The target is a DUF2399 domain-containing protein from Actinomycetes, possibly just one domain of it.

Target sequence: MRARADLGLVTHVTVQEWRAAAERPWAVAGQDVFACENPQVLQAAARAGTSTPLLCTSGNPATVALYALDRLIADGVTVRYHGDFDVAGIRMAKRLFDRGVRPWRYSAGDYLDAVVSARLPLGGPVPDTPWSPGLAEAMREHQVAVHEEAVLALLLDDLNR

Starting minibinder: FERRIRFRNDDGDDYEVVLDIIPADDGRTAIAQIKVLRENDDDDDEDYEPYDPLWMLLDDKRNANLFRRLILLFVEYAIENLDDD

Co-folded model of the target and the binder:
Amino acid sequence: MRARADLGLVTHVTVQEWRAAAERPWAVAGQDVFACENPQVLQAAARAGTSTPLLCTSGNPATVALYALDRLIADGVTVRYHGDFDVAGIRMAKRLFDRGVRPWRYSAGDYLDAVVSARLPLGGPVPDTPWSPGLAEAMREHQVAVHEEAVLALLLDDLNR
Amino acid sequence: FERRIRFRNDDGDDYEVVLDIIPADDGRTAIAQIKVLRENDDDDDEDYEPYDPLWMLLDDKRNANLFRRLILLFVEYAIENLDDD
Repeated sequence: MRARADLGLVTHVTVQEWRAAAERPWAVAGQDVFACENPQVLQAAARAGTSTPLLCTSGNPATVALYALDRLIADGVTVRYHGDFDVAGIRMAKRLFDRGVRPWRYSAGDYLDAVVSARLPLGGPVPDTPWSPGLAEAMREHQVAVHEEAVLALLLDDLNR
Repeated sequence: FERRIRFRNDDGDDYEVVLDIIPADDGRTAIAQIKVLRENDDDDDEDYEPYDPLWMLLDDKRNANLFRRLILLFVEYAIENLDDD
């Protein structure tokens, strides 16, 4: 069983040693990094053996995660995020998109394609969705939430290309 | 399994970047959780200020540079944003 990458993990280092190691951001040309909210997406991607970079915020992104994402974006990494189509999901996504993260299957069209099989009631007023005109309106009209699990196959298809 | 990277700031506080690695069945990939912990705030437990994790799929070759970069950024965050007391 392999549980590691060739990361060069260090048990004890000085601050100066870490800063020297970080002096060159790794701006990989064509580096797209995907992000999801629900750990079930991450677990399914792992079971499928995908090697596409995938991060999972597991709920509301922590300040340290936002800091890291800001720095990755400044390094030239493109981060693409999918979250639940519900009030909490829109709020979390907006926090990320305001920082330069891009939507991943998180448009009005994506919602409308998924809503046909959804049954979850929407639990409150939906905030505006400036990244996709019409998404908030569609959600307010249909009053249905769609969680990441409902579109898991589509997300995995994107990760396995 | 778990891997810890410990460091100490100029005020003498100990911090850790903790990597929880859960291997996938394919023997090639793993899910990794990255946290920053402050060790010496409480004598009772090892986890004093848990953060919501950032999880990542780990692949030996493709994701290693991204993962290493994330670890460096988490350590940098702890160094720059540590509580004074």

All structures and effects described here come from a structural model: they are plausible predictions, not measurements.

The first mutant, p.Leu66Asn/p.Phe67Tyr, is predicted to diminish binding sharply, and the starting design remains the reference. In the binder's helix, Leu66 rests against target Val33 and Leu72, while Phe67 grazes target Leu7. The mutant cannot be placed reliably on the target. A polar amide suits a hydrophobic patch poorly, but the tyrosine may share the blame.

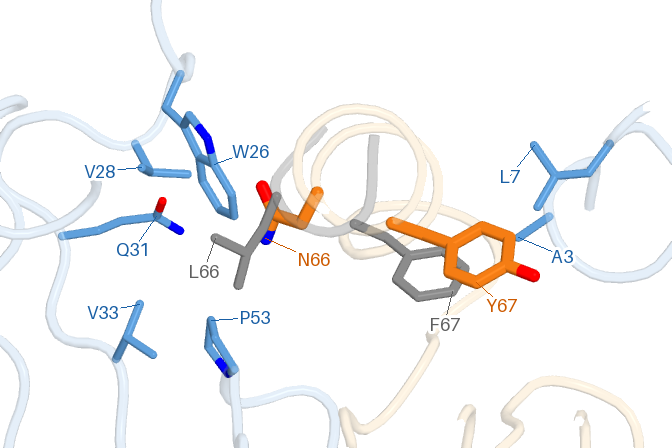
p.Leu66Asn/p.Phe67Tyr, with old side chains in gray, new ones in orange and target residues, including Leu7, Trp26 and Val33, in blue. Dashes in these pictures mark polar contacts in a single prediction; the text goes by what most predictions agree on, which may be fewer bonds.

With p.Phe1Met/p.Asn65Asp/p.Ile79Lys, predicted affinity rises, and this mutant becomes the reference. Binder Met1, on the first strand, and Asp65, in the helix, brush target Thr11 and Trp26 respectively, where their predecessors had no steady partner. Binder residue 79 trades contact with target Val15 for a place near the like-charged Arg19. The pose shifts: binder Arg62 hydrogen-bonds to target Gln31, Asn63 to the backbone of target Ser51, and Leu66 reaches target Trp26, while binder Arg6 loses its backbone bond to target Thr11. The new seating may explain the gain, but no single mutation can be credited.

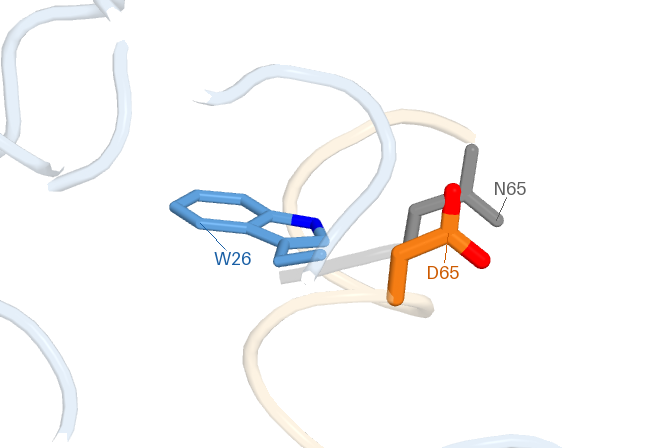
p.Asn65Asp beside target Trp26.

Predicted affinity falls steeply with p.Leu54Tyr. Leu54, on the binder's fourth strand, only skims target Leu55, Cys56 and Ala65, yet the mutant has no dependable pose. There is probably too little room for an aromatic ring. The reference stands.

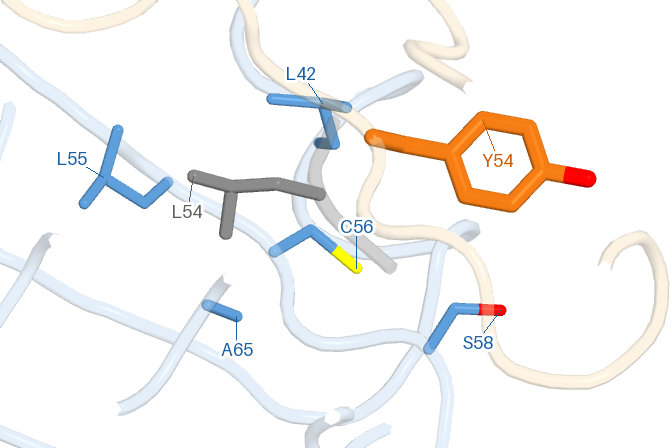
p.Leu54Tyr, laid onto the reference pose, near target Leu55, Cys56 and Ala65.

The predicted effect of p.Ile5Lys is negative, and it is not kept. Ile5, on the binder's first strand, lies against target Trp18, whereas lysine finds no steady partner. Binder Arg62 also loses its bond to target Gln31. The indole ring seems to prefer a hydrophobic neighbor to a charged one.

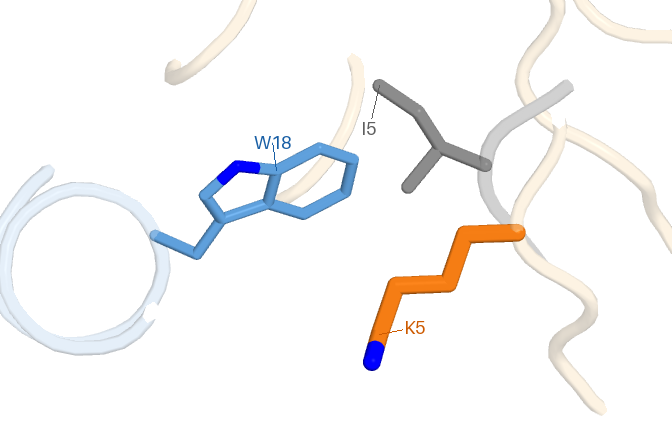
p.Ile5Lys and target Trp18, with the old binder laid onto the new pose.

For p.Leu19Phe/p.Phe67Tyr/p.Phe74Trp, predicted affinity decreases greatly, leaving the reference in place. Leu19, on the binder's second strand, has no steady target contact, but in its helix Phe67 meets target Val10 and Phe74 covers target Val64 and Ala68. The mutant yields no trustworthy pose. All three side chains grow, so crowding at the interface or within the binder is plausible.

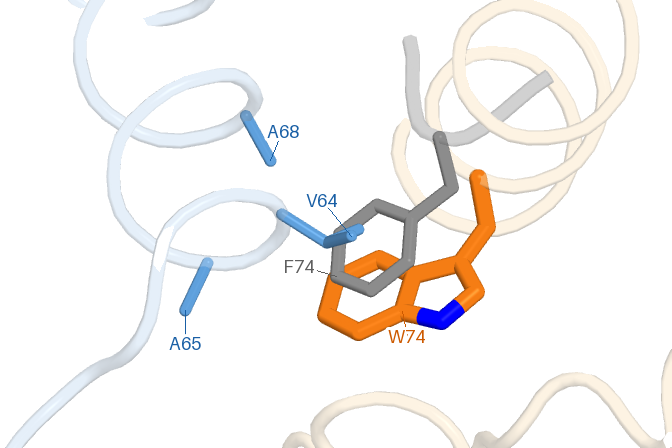
p.Phe74Trp near target Val64, Ala65 and Ala68.

The mutation p.Asp59Thr is predicted to diminish binding and is dropped. In a binder loop, Asp59 lightly touches target Leu7 and Ser51, while threonine leans on target Thr50 and hydrogen-bonds to its backbone. Binder Arg62 switches its hydrogen bond from target Gln31 to the backbone of target Ser51. That exchange may cost more than the threonine gains.

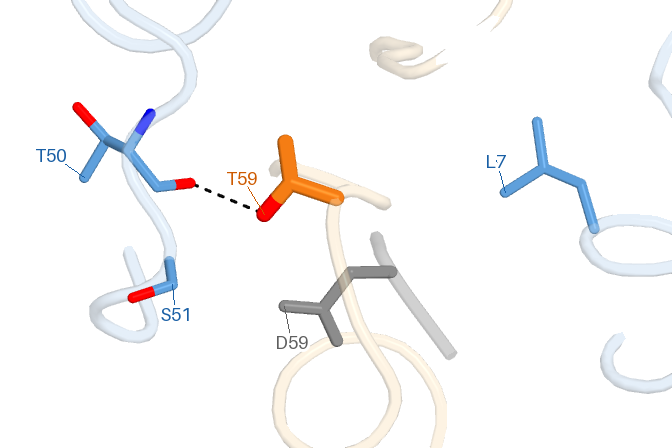
p.Asp59Thr with target Leu7, Thr50 and Ser51.

Predicted affinity increases with p.Arg8Lys/p.Val75Ile, which becomes the reference. Both mutations are conservative, one on the binder's first strand and one in its helix. Neither position touches the target steadily before or after, so the contacts do not explain the gain.

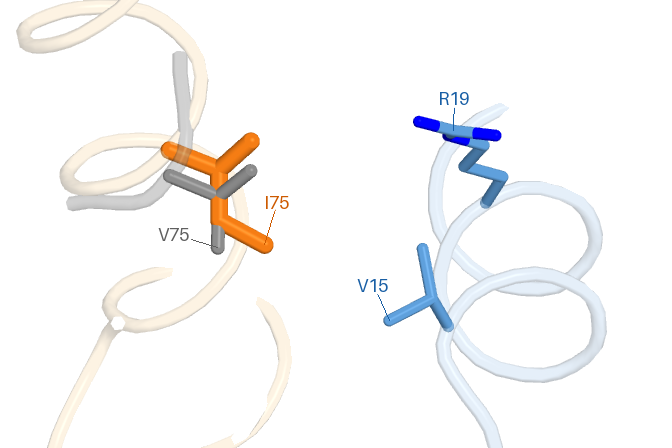
p.Val75Ile with target Val15 and Arg19.

The predicted effect of p.Trp55Glu/p.Arg69Leu is strongly negative, and neither mutation is retained. Trp55, on the binder's fourth strand, sits against target Cys56 and pairs with it backbone to backbone. Arg69, in the binder's helix, lies on target Trp26 and forms a salt bridge with target Asp75, despite the nearby target Arg71. No reliable pose emerges for the mutant. Losing the aromatic bulk, the salt bridge or both could be responsible.

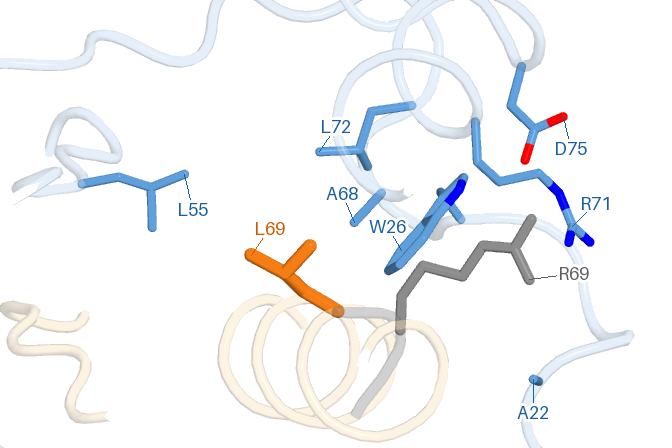
p.Arg69Leu among target residues including Trp26, Arg71 and Asp75.

The mutation p.Pro53Ser is predicted to boost binding and joins the reference. On the binder's fourth strand, proline grazes target Thr57, while serine grazes target Ala62, Val64 and Ala65. Elsewhere, binder Arg3 gains contact with target Thr11, and binder Leu70 with target Leu72. Serine restores a backbone NH and frees the chain from proline's ring, which may help this strand settle against the target.

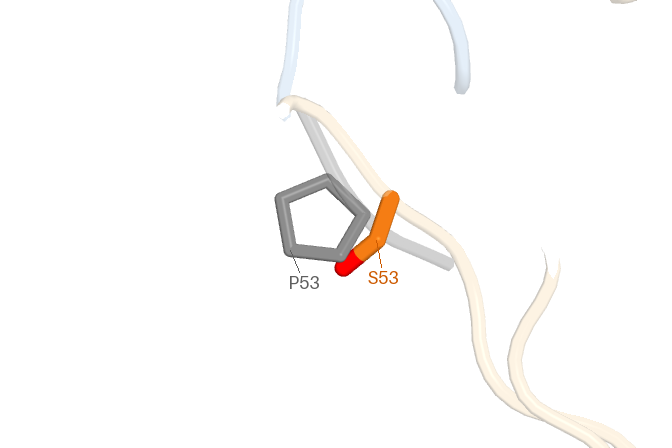
p.Pro53Ser, with no target residue close enough to be drawn.

With p.Met56Phe/p.Glu76Asp, predicted affinity falls sharply, so the reference is unchanged. Residue 56, on the binder's fourth strand, contacts target Leu55 in either form. In the binder's helix, Glu76 hydrogen-bonds to target Tyr67 and forms a salt bridge with target Arg71, whereas the shorter aspartate pairs with target Arg19. The pose shifts, and binder Leu54 and Leu57 lose target Ala65 and Ala45, respectively. Either mutation could drive the loss.

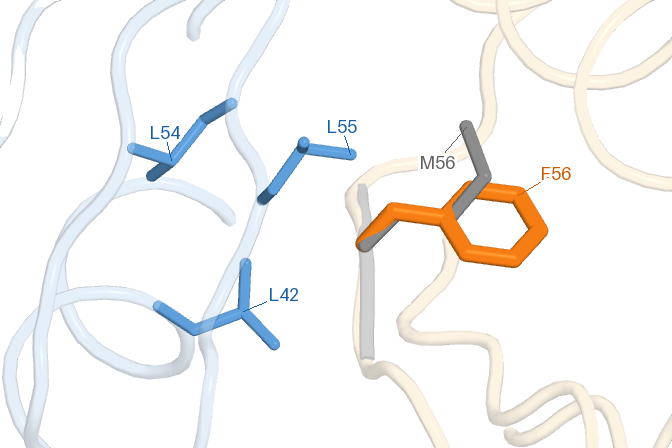
p.Met56Phe near target Leu42, Leu54 and Leu55.

A large decrease in predicted affinity follows p.Asp52Ala, which is discarded. Asp52, on the binder's fourth strand, nestles against target Ala62 and Val64, but alanine merely brushes target Cys56. The pose moves, and binder Ser53 takes over from Trp55 in backbone pairing with target Cys56. The aspartate may therefore help hold the strand in register.

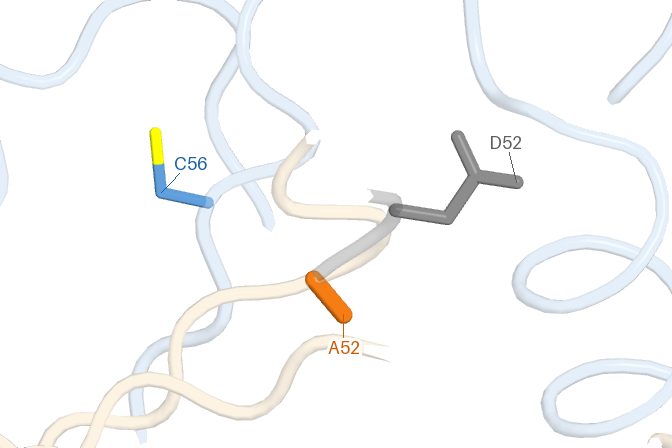
p.Asp52Ala and target Cys56, with the old binder laid onto the new pose.

The mutant p.Met56Phe/p.Arg68Leu/p.Leu72Asp is predicted to diminish binding greatly and is set aside. Binder Phe56 still meets target Leu55. In the binder's helix, residues 68 and 72 both stay on target Trp18, additionally reaching target Ala21 and Ala22, respectively, while binder Leu57 loses target Leu42. A carboxylate is likely ill-suited to the nonpolar surface around that tryptophan, but its share of the loss is unknown.

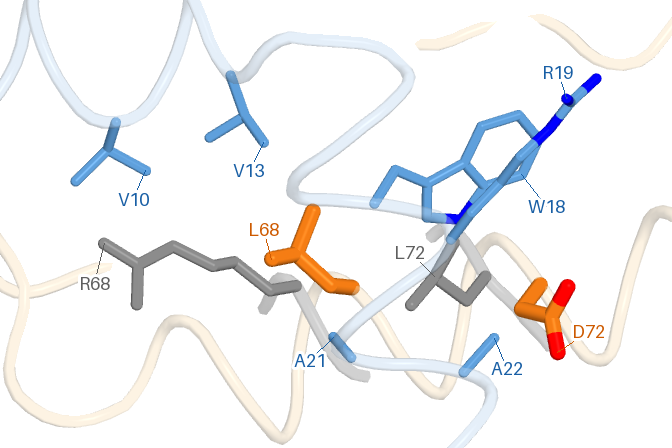
p.Arg68Leu/p.Leu72Asp near target Trp18, Ala21 and Ala22.

On its own, p.Met56Phe has a strongly negative predicted effect and is not adopted. Contact with target Leu55 persists, but binder Thr29, Leu54 and Arg68 lose target Ala46, Ala65 and Trp18, respectively. A rigid ring may disturb the fit where flexible methionine adapts. This mutation could be enough to account for the losses in both earlier mutants that carry it.

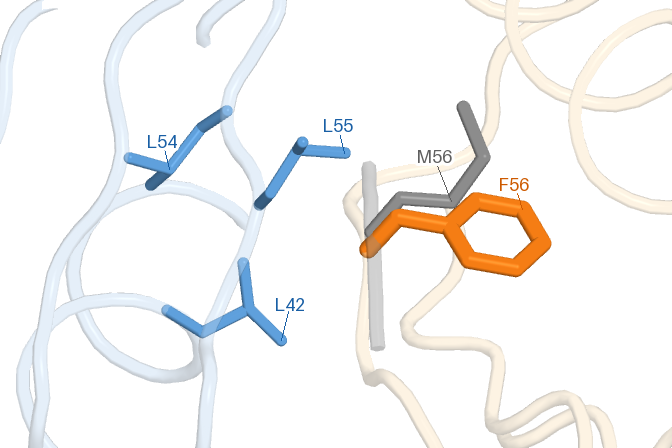
p.Met56Phe alone, beside target Leu42, Leu54 and Leu55.

Predicted affinity decreases with p.Arg68Leu/p.Phe74Met/p.Tyr77Phe, all in the binder's helix, and the reference holds. Binder residue 68 leaves target Trp18 and only skims target Val10. Binder Met74 keeps target Val64, and Phe77 keeps target Thr63, Val64 and Tyr67. The change at 68 is the most visible, though the missing ring at 74 or hydroxyl at 77 may also matter.

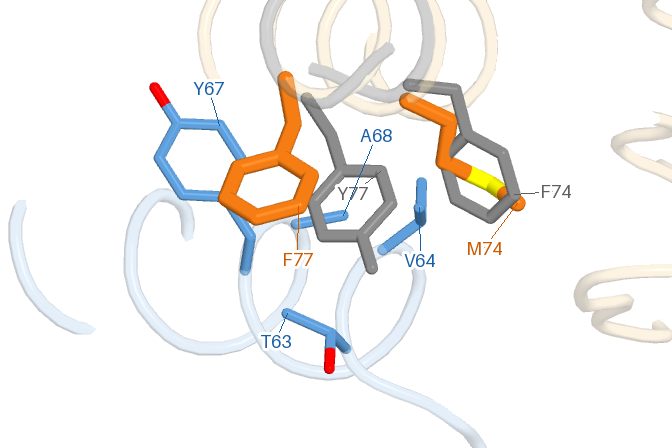
p.Phe74Met/p.Tyr77Phe with target Thr63, Val64, Tyr67 and Ala68.

With p.Arg68Leu alone, predicted affinity falls, and arginine stays. Here the leucine does touch target Trp18, but binder Thr29, Leu54 and Leu70 lose target Ala46, Ala65 and Leu72, respectively, despite a new hydrogen bond from binder Tyr77 to target Thr63. Arginine's long, cationic side chain may suit the indole better than a short hydrophobic one.

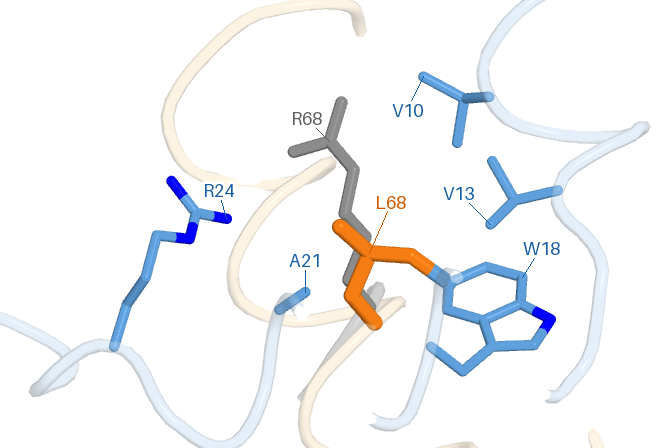
p.Arg68Leu near target Val10, Trp18 and Ala21.

The best design overall is the reference carrying p.Phe1Met/p.Arg8Lys/p.Pro53Ser/p.Asn65Asp/p.Val75Ile/p.Ile79Lys. Its predicted binding is far better than that of the start, and its interface is modelled with confidence.

Final minibinder: MERRIRFKNDDGDDYEVVLDIIPADDGRTAIAQIKVLRENDDDDDEDYEPYDSLWMLLDDKRNADLFRRLILLFIEYAKENLDDD

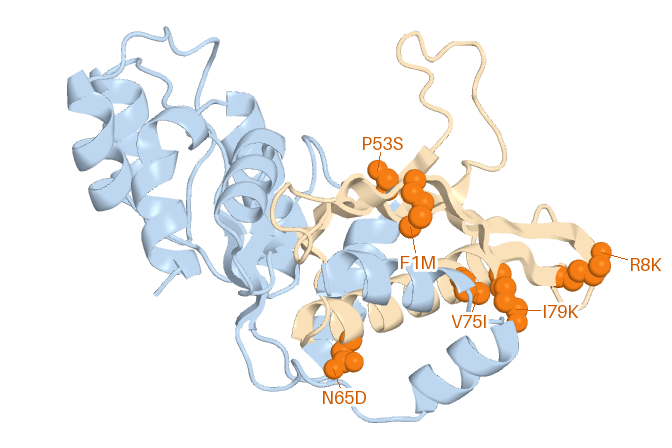
The whole final complex, with the target pale blue, the binder pale orange and side chains that differ from the start as orange spheres.

For this target, the predictions favor a binder strand that pairs with the backbone of target Leu54 and Cys56, here through Leu57 and Trp55. Along that strand, they favor aspartate at 52, serine over proline at 53, leucine at 54 and flexible methionine at 56. Binder Ile31 and Leu57 add hydrophobic cover for target Leu42 and Ala46.

The binder's helix carries much of the remaining interface. In the model, Leu66, Leu70, Leu73, Phe74 and Tyr77 supply aliphatic and aromatic surface along the target from Thr63 to Leu72. Binder Ile5, Arg68, Ile71 and Leu72 surround target Trp18. Binder Arg69 and Glu76 complement the charges of target Asp75 and Arg71, and binder Arg62 hydrogen-bonds to target Gln31, although none of these three is tested alone.

The predictions most clearly disfavor tyrosine at binder position 54, phenylalanine at 56 and alanine at 52, followed by lysine at 5, threonine at 59 and leucine at 68. Polar or charged replacements for binder Trp55, Leu66 and Leu72, and tyrosine at 67, also look risky, but appear only in combinations. The predicted gains come from leaving the main hydrophobic contacts intact and changing positions at their margins.